The target is large ribosomal subunit protein uL13 from Bdellovibrio bacteriovorus: MKTFNAKAEEVERKWWIVDAAGQKVGRVATHVATILRGKNKAIYTPNVDTGDFVVVINTDKMELSGTKWQDKKYYSHTRFFGSLKEMTAAQAKEKDSTFIIHEAVRGMLPTNKLSRHVIMKMKAYTGAEHPHAAQKPALFTLPSKK

The starting antibody Fv, numbered sequentially along its heavy (H:) and light (L:) chains, is: VH: QVQLQESGPGLVKPSETLSLTCTVSGFSIKDNYWHWVRQAPGKGLEWLGVINGDGEAEYNTPFTSRLTISVDTSKNQFSLKLSSVTAADTAVYYCAREDRSYLDHWGQGTLVTVSS VL: EIVLTQSPDFQSVTPKEKVTITCRASQSVIRYLHWYQQKPDQSPKLLIKHATELESGIPSRFSGSGSGTDFTLTINSLEAEDAATYYCQQSYDWLVTFGQGTKLEIK

Structure prediction before any mutation:
């Protein structure tokens, strides 16, 4: 073990906000995972949580095309038509959009002890409102496609 | 098909160490999370801890001082050691595989009785 | 620690009835809530994953619903072999917890 590895209690953590509106799930998830892991930081240490907190907003406005296995599971298992009394596919999608992004990010983290804790730093919300104003999250702008 | 089988002594004396092994067949232990869960007679399920194929373990809070979970990838096994046992540790002990967040395969369980 | 509270603790039921079991989480677990069935002297068996997804091989009379803090397991037409104890489990937090269990008995 190297004597200069970062220690979790010494890491300064920022808060970021990511607006998912109009963005594909995979793109949002990739960037969120990078921030959570701290891979973008000089002090990155694989066995230490060096990452930041991420607030994801407007999850209900993400583009879900290309996530066909999640879409298919989602609708085939919600056999509510007769029992829910009119839940539309759009309404079901809105209620579960935070799960969709949370699951996408979780799937991008490695299978290890650190990742089981790191995922907890992600906070996802439908719509633009969130309860984290006191942390003053900085806007993270997803890079433009070329 | 994935199968899990618990093995170990069914009787342990108070203050001694309870030691169990879970043998996994049909799947590589390197690729998933592996859990220990116990159930006292007539009671509910109690989560003990989890380990991955690299030997990184996490323990339920009451057990952090007494519980060790380990993995032996060459034998495709993971193990539990619970030290300083009392009668309160009498239970059926289950091992289980985690698939992405849920426990989809369980061993048949082994009863361990702590008695003088 | 996320506490899961099931209701009822015990229910005596008649075959063909619709049975509803609830699980309430002390904080949101999104959809990371799973249901298990445990028959006497058997290991738990996964029924429902991620709140609503039926596990392969489980009869379609079982269904799950809910998100956030309030979850429901439903058996639409109870069969005699459904007499068992049912547990909810959350995997949102690294610290895994189970509900206290709901025992269903016939009659």
């Amino acid at each position: 073990m190297k004597t200069f590895n970062a220690k979790a209690e010494e890491v300064e953590r920022k808060w970021w906000i990511v607006d998912a509106a109009g963005q594909k799930v995979g793109r949002v998830a990739t960037h969120v995972a990078t921030i959570l892991r701290g891979k973008n930081k000089a002090i990155y240490t694989p066995n230490v949580d060096t990452g930041d907190f991420v607030v994801v907003i407007n999850t209900d406005k993400m583009e879900l095309s290309g996530t066909k296995w999640q879409d298919k599971k989602y609708y085939s298992h919600t056999r509510f038509f007769g029992s829910l009394k009119e839940m539309t596919a759009a309404q079901a999608k809105e209620k579960d959009s935070t799960f969709i992004i949370h699951e996408a990010v979780r799937g991008m983290l490695p299978t290890n002890k650190l990742s089981r804790h790191v995922i907890m730093k992600m906070k996802a919300y439908t719509g633009a409102e969130h309860p984290h104003a006191a942390q003053k999250p900085a806007l993270f702008t997803l890079p433009s496609k070329k | 098909q994935v199968q899990l089988q618990e093995s170990g002594p069914g009787l342990v004396k108070p203050s001694e160490t309870l030691s169990l092994t879970c043998t996994v067949s049909g799947f590589s232990i390197k690729d998933n999370y592996w859990h220990w869960v116990r159930q006292a007679p007539g009671k509910g399920l109690e989560w003990l801890g989890v380990i991955n194929g690299d030997g990184e373990a996490e323990y339920n809070t009451p057990f952090t001082s007494r519980l060790t979970i380990s993995v032996d990838t060459s034998k495709n096994q993971f193990s539990l050691k619970l030290s300083s046992v009392t009668a309160a540790d009498t239970a059926v002990y289950y091992c289980a595989r985690e698939d992405r967040s849920y426990l989809d395969h369980w061993g048949q369980g082994t009863l361990v009785t702590v008695s003088s | 620690e996320i506490v899961l509270t099931q209701s009822p603790d015990f229910q005596s039921v008649t075959p063909k009835e619709k049975v509803t079991i609830t699980c309430r989480a002390s904080q949101s677990v999104i959809r990371y809530l799973h249901w298990y069935q445990q028959k006497p002297d058997q290991s738990p068996k996964l029924l429902i994953k991620h709140a609503t997804e039926l596990e392969s091989g489980i009869p379609s009379r079982f269904s799950g619903s809910g998100s956030g803090t309030d979850f429901t397991l439903t058996i639409n037409s109870l069969e005699a072999e459904d007499a068992a104890t049912y547990y909810c489990q959350q995997s949102y937090d690294w610290l895994v917890t189970f509900g206290q269990g709901t025992k269903l008995e016939i009659k």

All structures here are computed models, and the binding outcomes drawn from them are predictions, not measurements.

## Variant 1

H:Glu56 to Trp, L:Arg31 to Val and L:Trp94 to Asp greatly reduce predicted binding. In the starting design, H:Glu56 (CDR-H2) hydrogen-bonds to the backbone of target Lys113, L:Arg31 (CDR-L1) forms a salt bridge with target Asp96, and L:Trp94 (CDR-L3) lies against target Arg116 and His117. The variant has no reliable pose, so the start remains the working design.

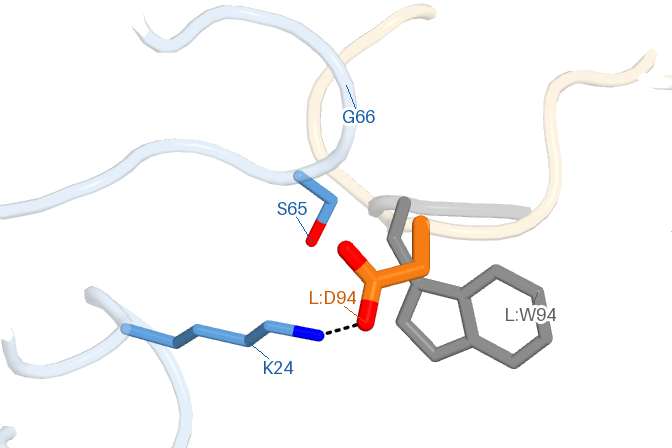
L:Trp94 to Asp, with the old binder overlaid on the new pose: old side chain gray, new orange, and target Lys24, Ser65 and Gly66 blue. Only one of the repeated predictions is pictured each time, with dashes for its possible hydrogen bonds; the description keeps to bonds found in a majority of the models.

## Variant 2

With H:Asn52 to Tyr, H:Ser101 to Arg and L:Glu53 to Thr, predicted binding improves. In CDR-H2, where asparagine only grazed the target, tyrosine rests on target Thr111 and Asn112 and hydrogen-bonds to the former's backbone. H:Arg101 (CDR-H3) reaches target Arg106 despite their like charges.

The added packing may outweigh two losses: the CDR-L2 contact with target His77 and the H:Glu56 hydrogen bond. This becomes the working design.

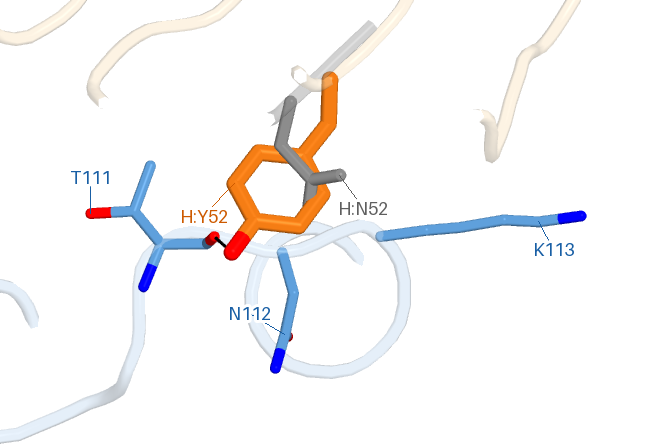
H:Asn52 to Tyr beside target Thr111, Asn112 and Lys113.

## Variant 3

H:Arg100 to Lys, L:Tyr92 to Leu and L:Asp93 to Ser are predicted to be strongly deleterious. H:Arg100 had little contact, whereas in CDR-L3 both residues met target Met120, and the tyrosine also met target His102. Leucine may be a poor substitute for a flat ring, but no dependable pose confirms this.

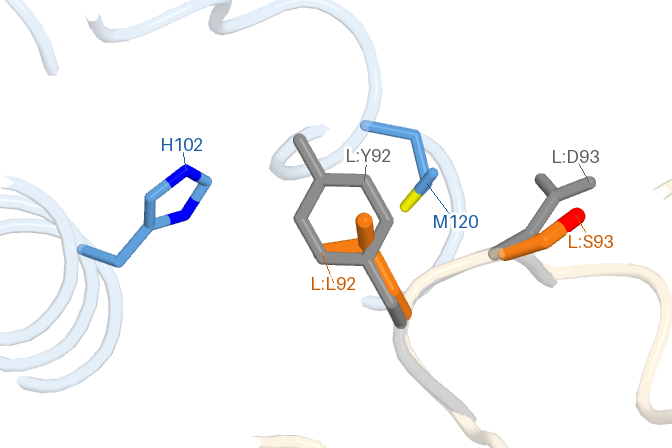
Overlay of L:Tyr92 to Leu and L:Asp93 to Ser, with target His102 and Met120.

## Variant 4

After H:Glu58 to Lys, H:Arg100 to Asp and L:Ile30 to Tyr, the modelled interaction gets much weaker. H:Glu58 lay against target Lys113 and hydrogen-bonded to target His117, while L:Ile30 touched target Phe99 and His102. The new pose is uncertain, though both charge repulsion and crowding by the larger tyrosine are plausible causes.

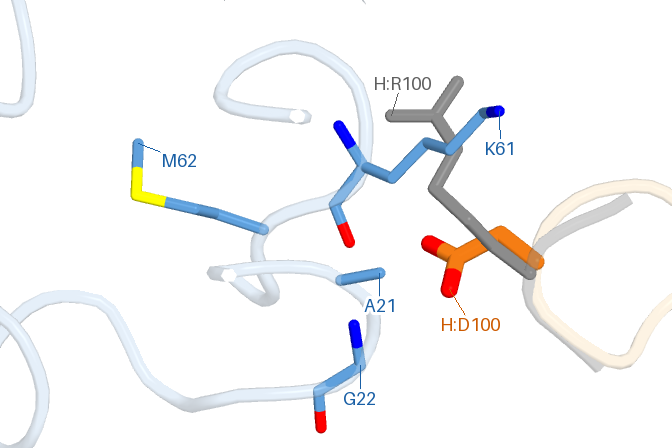
H:Arg100 to Asp, overlaid in the new pose with target Ala21, Gly22, Lys61 and Met62.

## Variant 5

Pairing H:Tyr33 to Glu with H:Tyr52 to Asn sharply reduces predicted binding. H:Tyr33 (CDR-H1) and H:Tyr52 both covered the target loop at Thr111 and Asn112 and hydrogen-bonded to its backbone. Two smaller polar residues probably leave this loop poorly supported, and no convincing complex emerges.

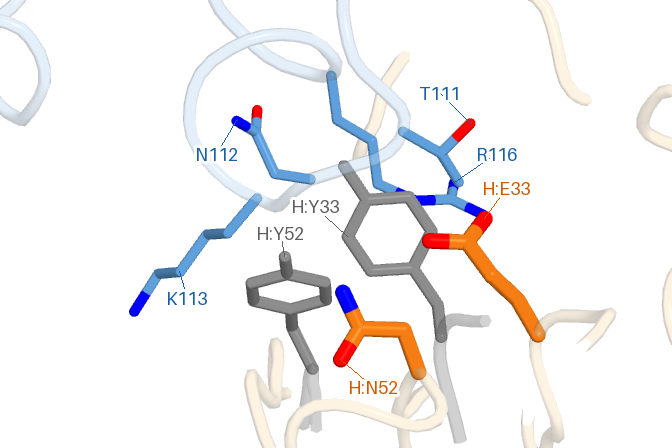
H:Tyr33 to Glu and H:Tyr52 to Asn, with target Thr111, Asn112, Lys113 and Arg116.

## Variant 6

H:Tyr33 to His, H:Tyr52 to Gly and L:Val96 to Leu make the modelled interaction far weaker. L:Val96 (CDR-L3) only brushed target Arg116, so losing both tyrosines from the target's Thr111 loop is the likelier cause. The replacements cannot be placed reliably.

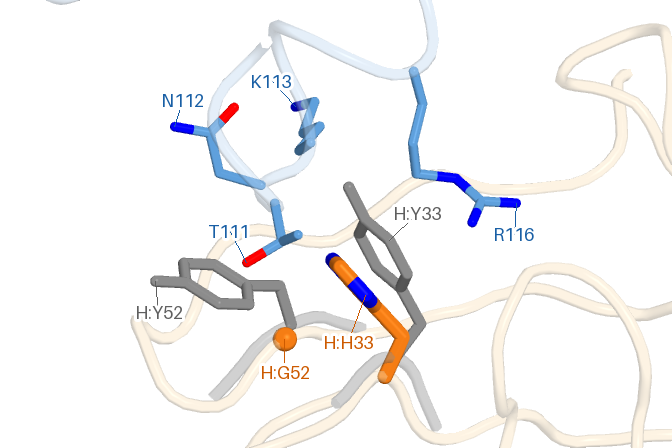
Overlay of H:Tyr33 to His and H:Tyr52 to Gly, with target Thr111, Asn112 and Arg116.

## Variant 7

L:Tyr92 to Phe with L:Trp94 to Ala is predicted to be about neutral. Phenylalanine keeps target Met120 but loses His102, and alanine keeps target His117 but loses Arg116. New packing of H:Arg101 against target Arg116 may compensate. The large indole seems dispensable here, but neither mutation is adopted.

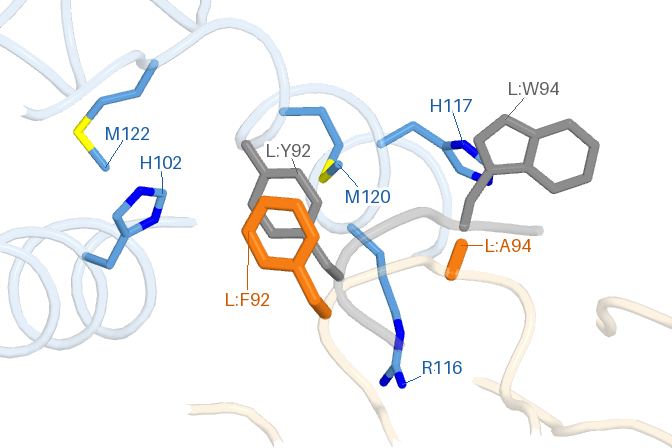
L:Tyr92 to Phe and L:Trp94 to Ala among target His102, Arg116, His117 and Met120.

## Variant 8

Combining H:Tyr52 to Gly with L:Tyr92 to Met greatly reduces predicted binding. One ring is removed from target Thr111 and Asn112, the other from target His102 and Met120, and the pose becomes unreliable. Both replacements are more flexible and may hold these surfaces less well.

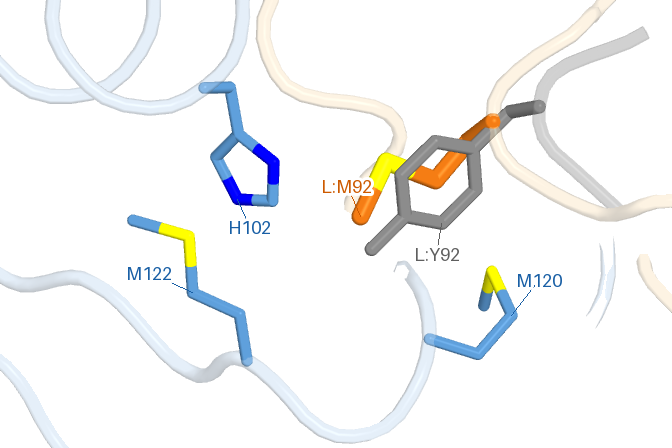
L:Tyr92 to Met with target His102, Met120 and Met122.

## Variant 9

H:Arg101 to Met, L:Tyr32 to Lys and L:Trp94 to Thr are predicted to be highly deleterious. L:Tyr32 (CDR-L1) sat against target Phe99 and hydrogen-bonded to target His102 and Glu103, a dual role lysine is unlikely to fill. Packing against target Arg106, Arg116 and His117 is also at stake, and the uncertain pose cannot separate these effects.

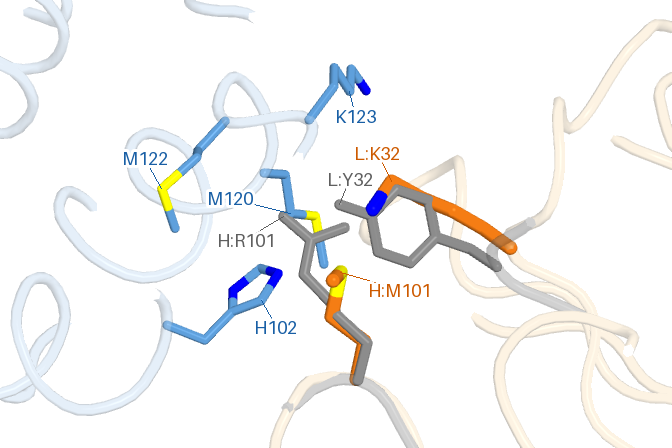
Overlay of L:Tyr32 to Lys and H:Arg101 to Met, with target His102, Met120, Met122 and Lys123.

## Variant 10

With H:Asp99 to Tyr and L:Tyr92 to Phe, the modelled interaction gets stronger. The contacts do not explain why: neither residue at H:99 (CDR-H3) steadily touches the target, and phenylalanine again keeps only target Met120. An effect on loop shape or overall charge is possible. Both mutations enter the working design.

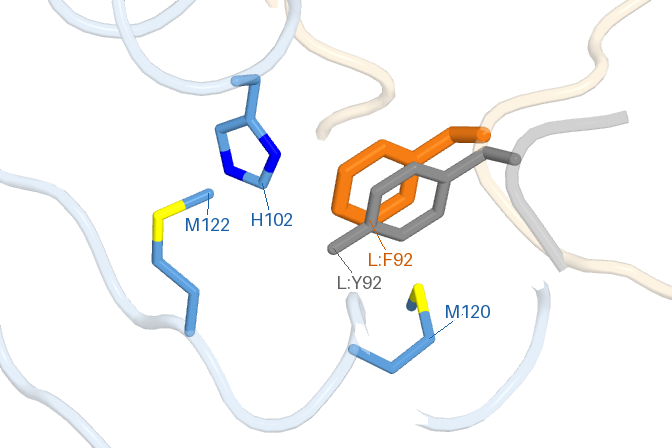
L:Tyr92 to Phe with target His102, Met120 and Met122.

## Variant 11

H:Asp54 to Asn, H:Arg101 to Tyr and L:Thr52 to Leu reduce predicted binding. Tyrosine packs against target Arg106 and Arg116 without arginine's like charge, and the other two positions have little contact before or after. The contacts offer no clear cause, although CDR-H2 loses a negative charge near target Lys113.

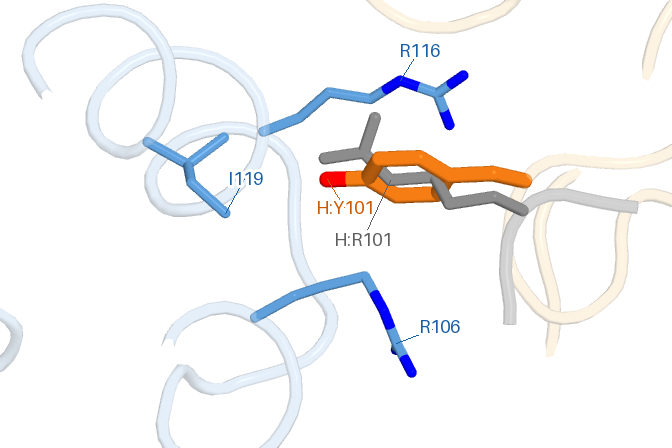
H:Arg101 to Tyr beside target Arg106, Arg116 and Ile119.

## Variant 12

Following H:Tyr52 to Gln, H:Glu98 to Asn and L:Tyr32 to Arg, predicted binding falls steeply. Neutral asparagine cannot reproduce the salt bridge from H:Glu98 (CDR-H3) to target Arg116, and the rings covering target Asn112 and Phe99 also disappear. With no trustworthy pose, any of these losses could be responsible.

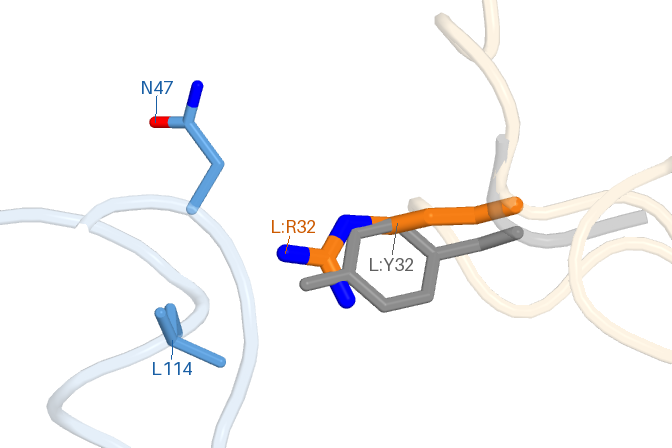
L:Tyr32 to Arg, overlaid in the new pose with target Asn47 and Leu114.

## Variant 13

H:Tyr33 to Pro, L:Arg31 to Gly and L:Thr52 to Ser are predicted to be beneficial. Proline keeps target Thr111 but gives up the hydrogen bond to target Asn112, glycine loses the salt bridge to target Asp96, and serine makes no lasting contact.

These losses do not explain the gain. The pose shifts, so smaller residues may let the loops settle more favorably. All three join the working design.

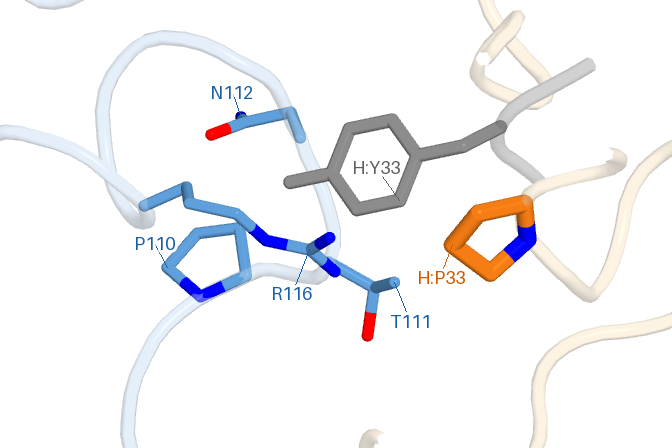
H:Tyr33 to Pro with target Pro110, Thr111, Asn112 and Arg116.

## Variant 14

H:Tyr52 to Asn plus H:Arg101 to Thr leaves the modelled interaction much weaker. In the working design, the tyrosine spans target Asn112, Lys113 and Arg116, and the arginine lies along target Arg106 and Arg116. The shorter replacements probably lack that reach, and the binder finds no well-defined position.

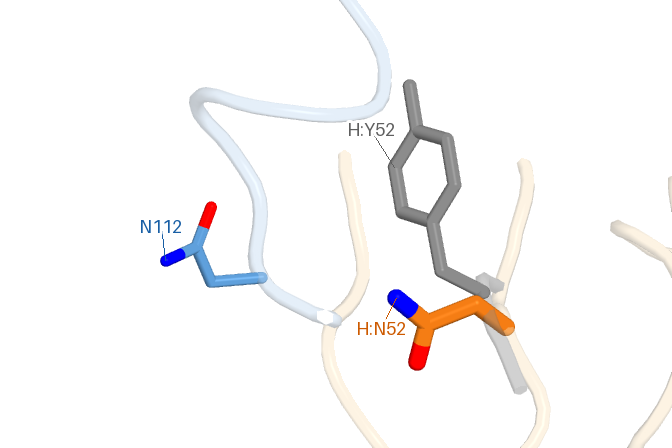
Overlay of H:Tyr52 to Asn, with target Asn112.

## Variant 15

Together, H:Glu56 to Asp and H:Glu58 to His greatly reduce predicted binding. Both glutamates touched target Lys113, and H:Glu58 hydrogen-bonded to target His117. Shortening one acid and removing the other may spoil the match to this basic patch, though the resulting pose is too doubtful to tell.

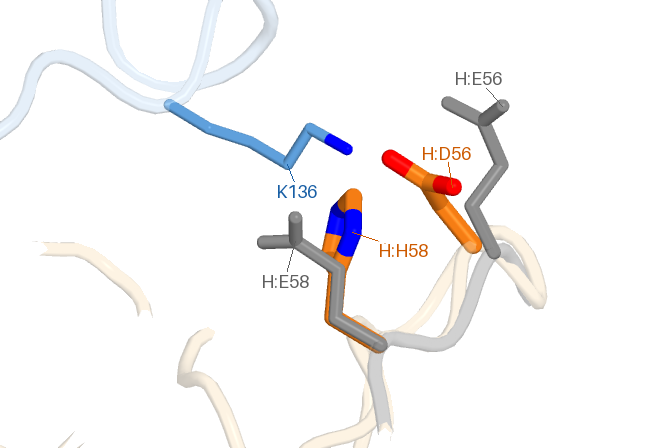
H:Glu56 to Asp and H:Glu58 to His, overlaid in the new pose with target Lys136.

## Variant 16

H:Arg100 to Lys and H:Arg101 to Thr are predicted to be slightly deleterious. In a shifted pose, lysine loses most of the contact with target Arg106, while threonine keeps that residue but loses target Arg116. The mild effect suggests that losing H:Tyr52 was the larger problem in variant 14.

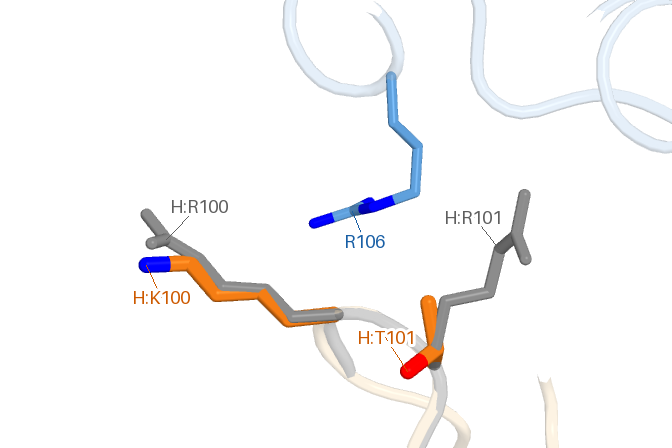
Overlay of H:Arg100 to Lys and H:Arg101 to Thr, with target Arg106.

## Variant 17

With H:Tyr52 to Trp, H:Ala57 to Asp and L:His50 to Tyr, the modelled interaction weakens. Tryptophan retains tyrosine's partners, the H:Asp57 backbone hydrogen-bonds to target Lys113, and L:Tyr50 (CDR-L2) adds target Phe80 to Phe99. However, the pose shifts, and packing is lost between H:Pro33 and target Thr111 and between H:Glu58 and target His117. The extra bulk may displace useful contacts.

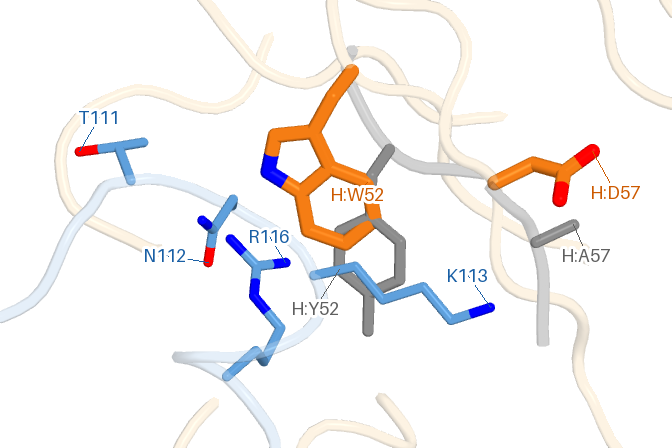
H:Tyr52 to Trp and H:Ala57 to Asp, with target Thr111, Asn112, Lys113 and Arg116.

## Variant 18

H:Arg101 to Tyr, H:Leu103 to Phe and L:Trp94 to Ile leave predicted binding essentially unchanged. Tyrosine still covers target Arg106 and Arg116, isoleucine adds target Met120 to tryptophan's partners, and H:103 (CDR-H3) remains without steady contact. As the pose shifts, H:Glu58 trades packing for a salt bridge with target Lys113, so gains and losses may cancel. The working design stays as it is.

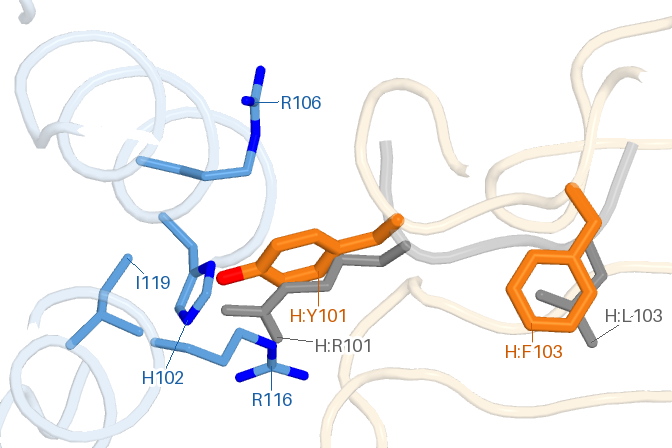
H:Arg101 to Tyr and H:Leu103 to Phe, with target His102, Arg106, Arg116 and Ile119.

## What the predictions favor

Variant 13 is the best design overall, with predicted binding far stronger than at the start: VH: QVQLQESGPGLVKPSETLSLTCTVSGFSIKDNPWHWVRQAPGKGLEWLGVIYGDGEAEYNTPFTSRLTISVDTSKNQFSLKLSSVTAADTAVYYCAREYRRYLDHWGQGTLVTVSS VL: EIVLTQSPDFQSVTPKEKVTITCRASQSVIGYLHWYQQKPDQSPKLLIKHASTLESGIPSRFSGSGSGTDFTLTINSLEAEDAATYYCQQSFDWLVTFGQGTKLEIK

It carries H:Pro33, H:Tyr52, H:Tyr99, H:Arg101, L:Gly31, L:Ser52, L:Thr53 and L:Phe92.

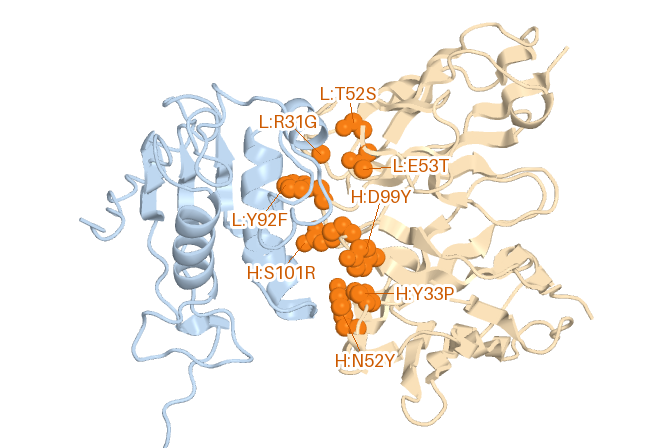
The whole final complex, target pale blue and binder pale orange, with side chains that differ from the start as orange spheres.

On the heavy chain, the predictions favor tyrosine at H:52 against target Asn112, Lys113 and Arg116, with glutamates at H:56, H:58 and H:98 facing the target's Lys113, Arg116 and His117 patch. Compact proline is accommodated at H:33. Arginine at H:100 and H:101 is accepted beside the target's arginines, apparently for its long packing surface, which tyrosine can also supply at H:101.

On the light chain, they favor hydrophobic and aromatic cover for target Phe99, His102 and Met120, provided by L:Ile30, L:His50, L:Phe92 and the hydrogen-bonding L:Tyr32. L:94 is more permissive, tolerating alanine or isoleucine.

The models argue against shrinking H:52, removing the interface acids, making L:32 basic or losing the ring at L:92. These mutations were all tested alongside others, so their individual effects remain inferences.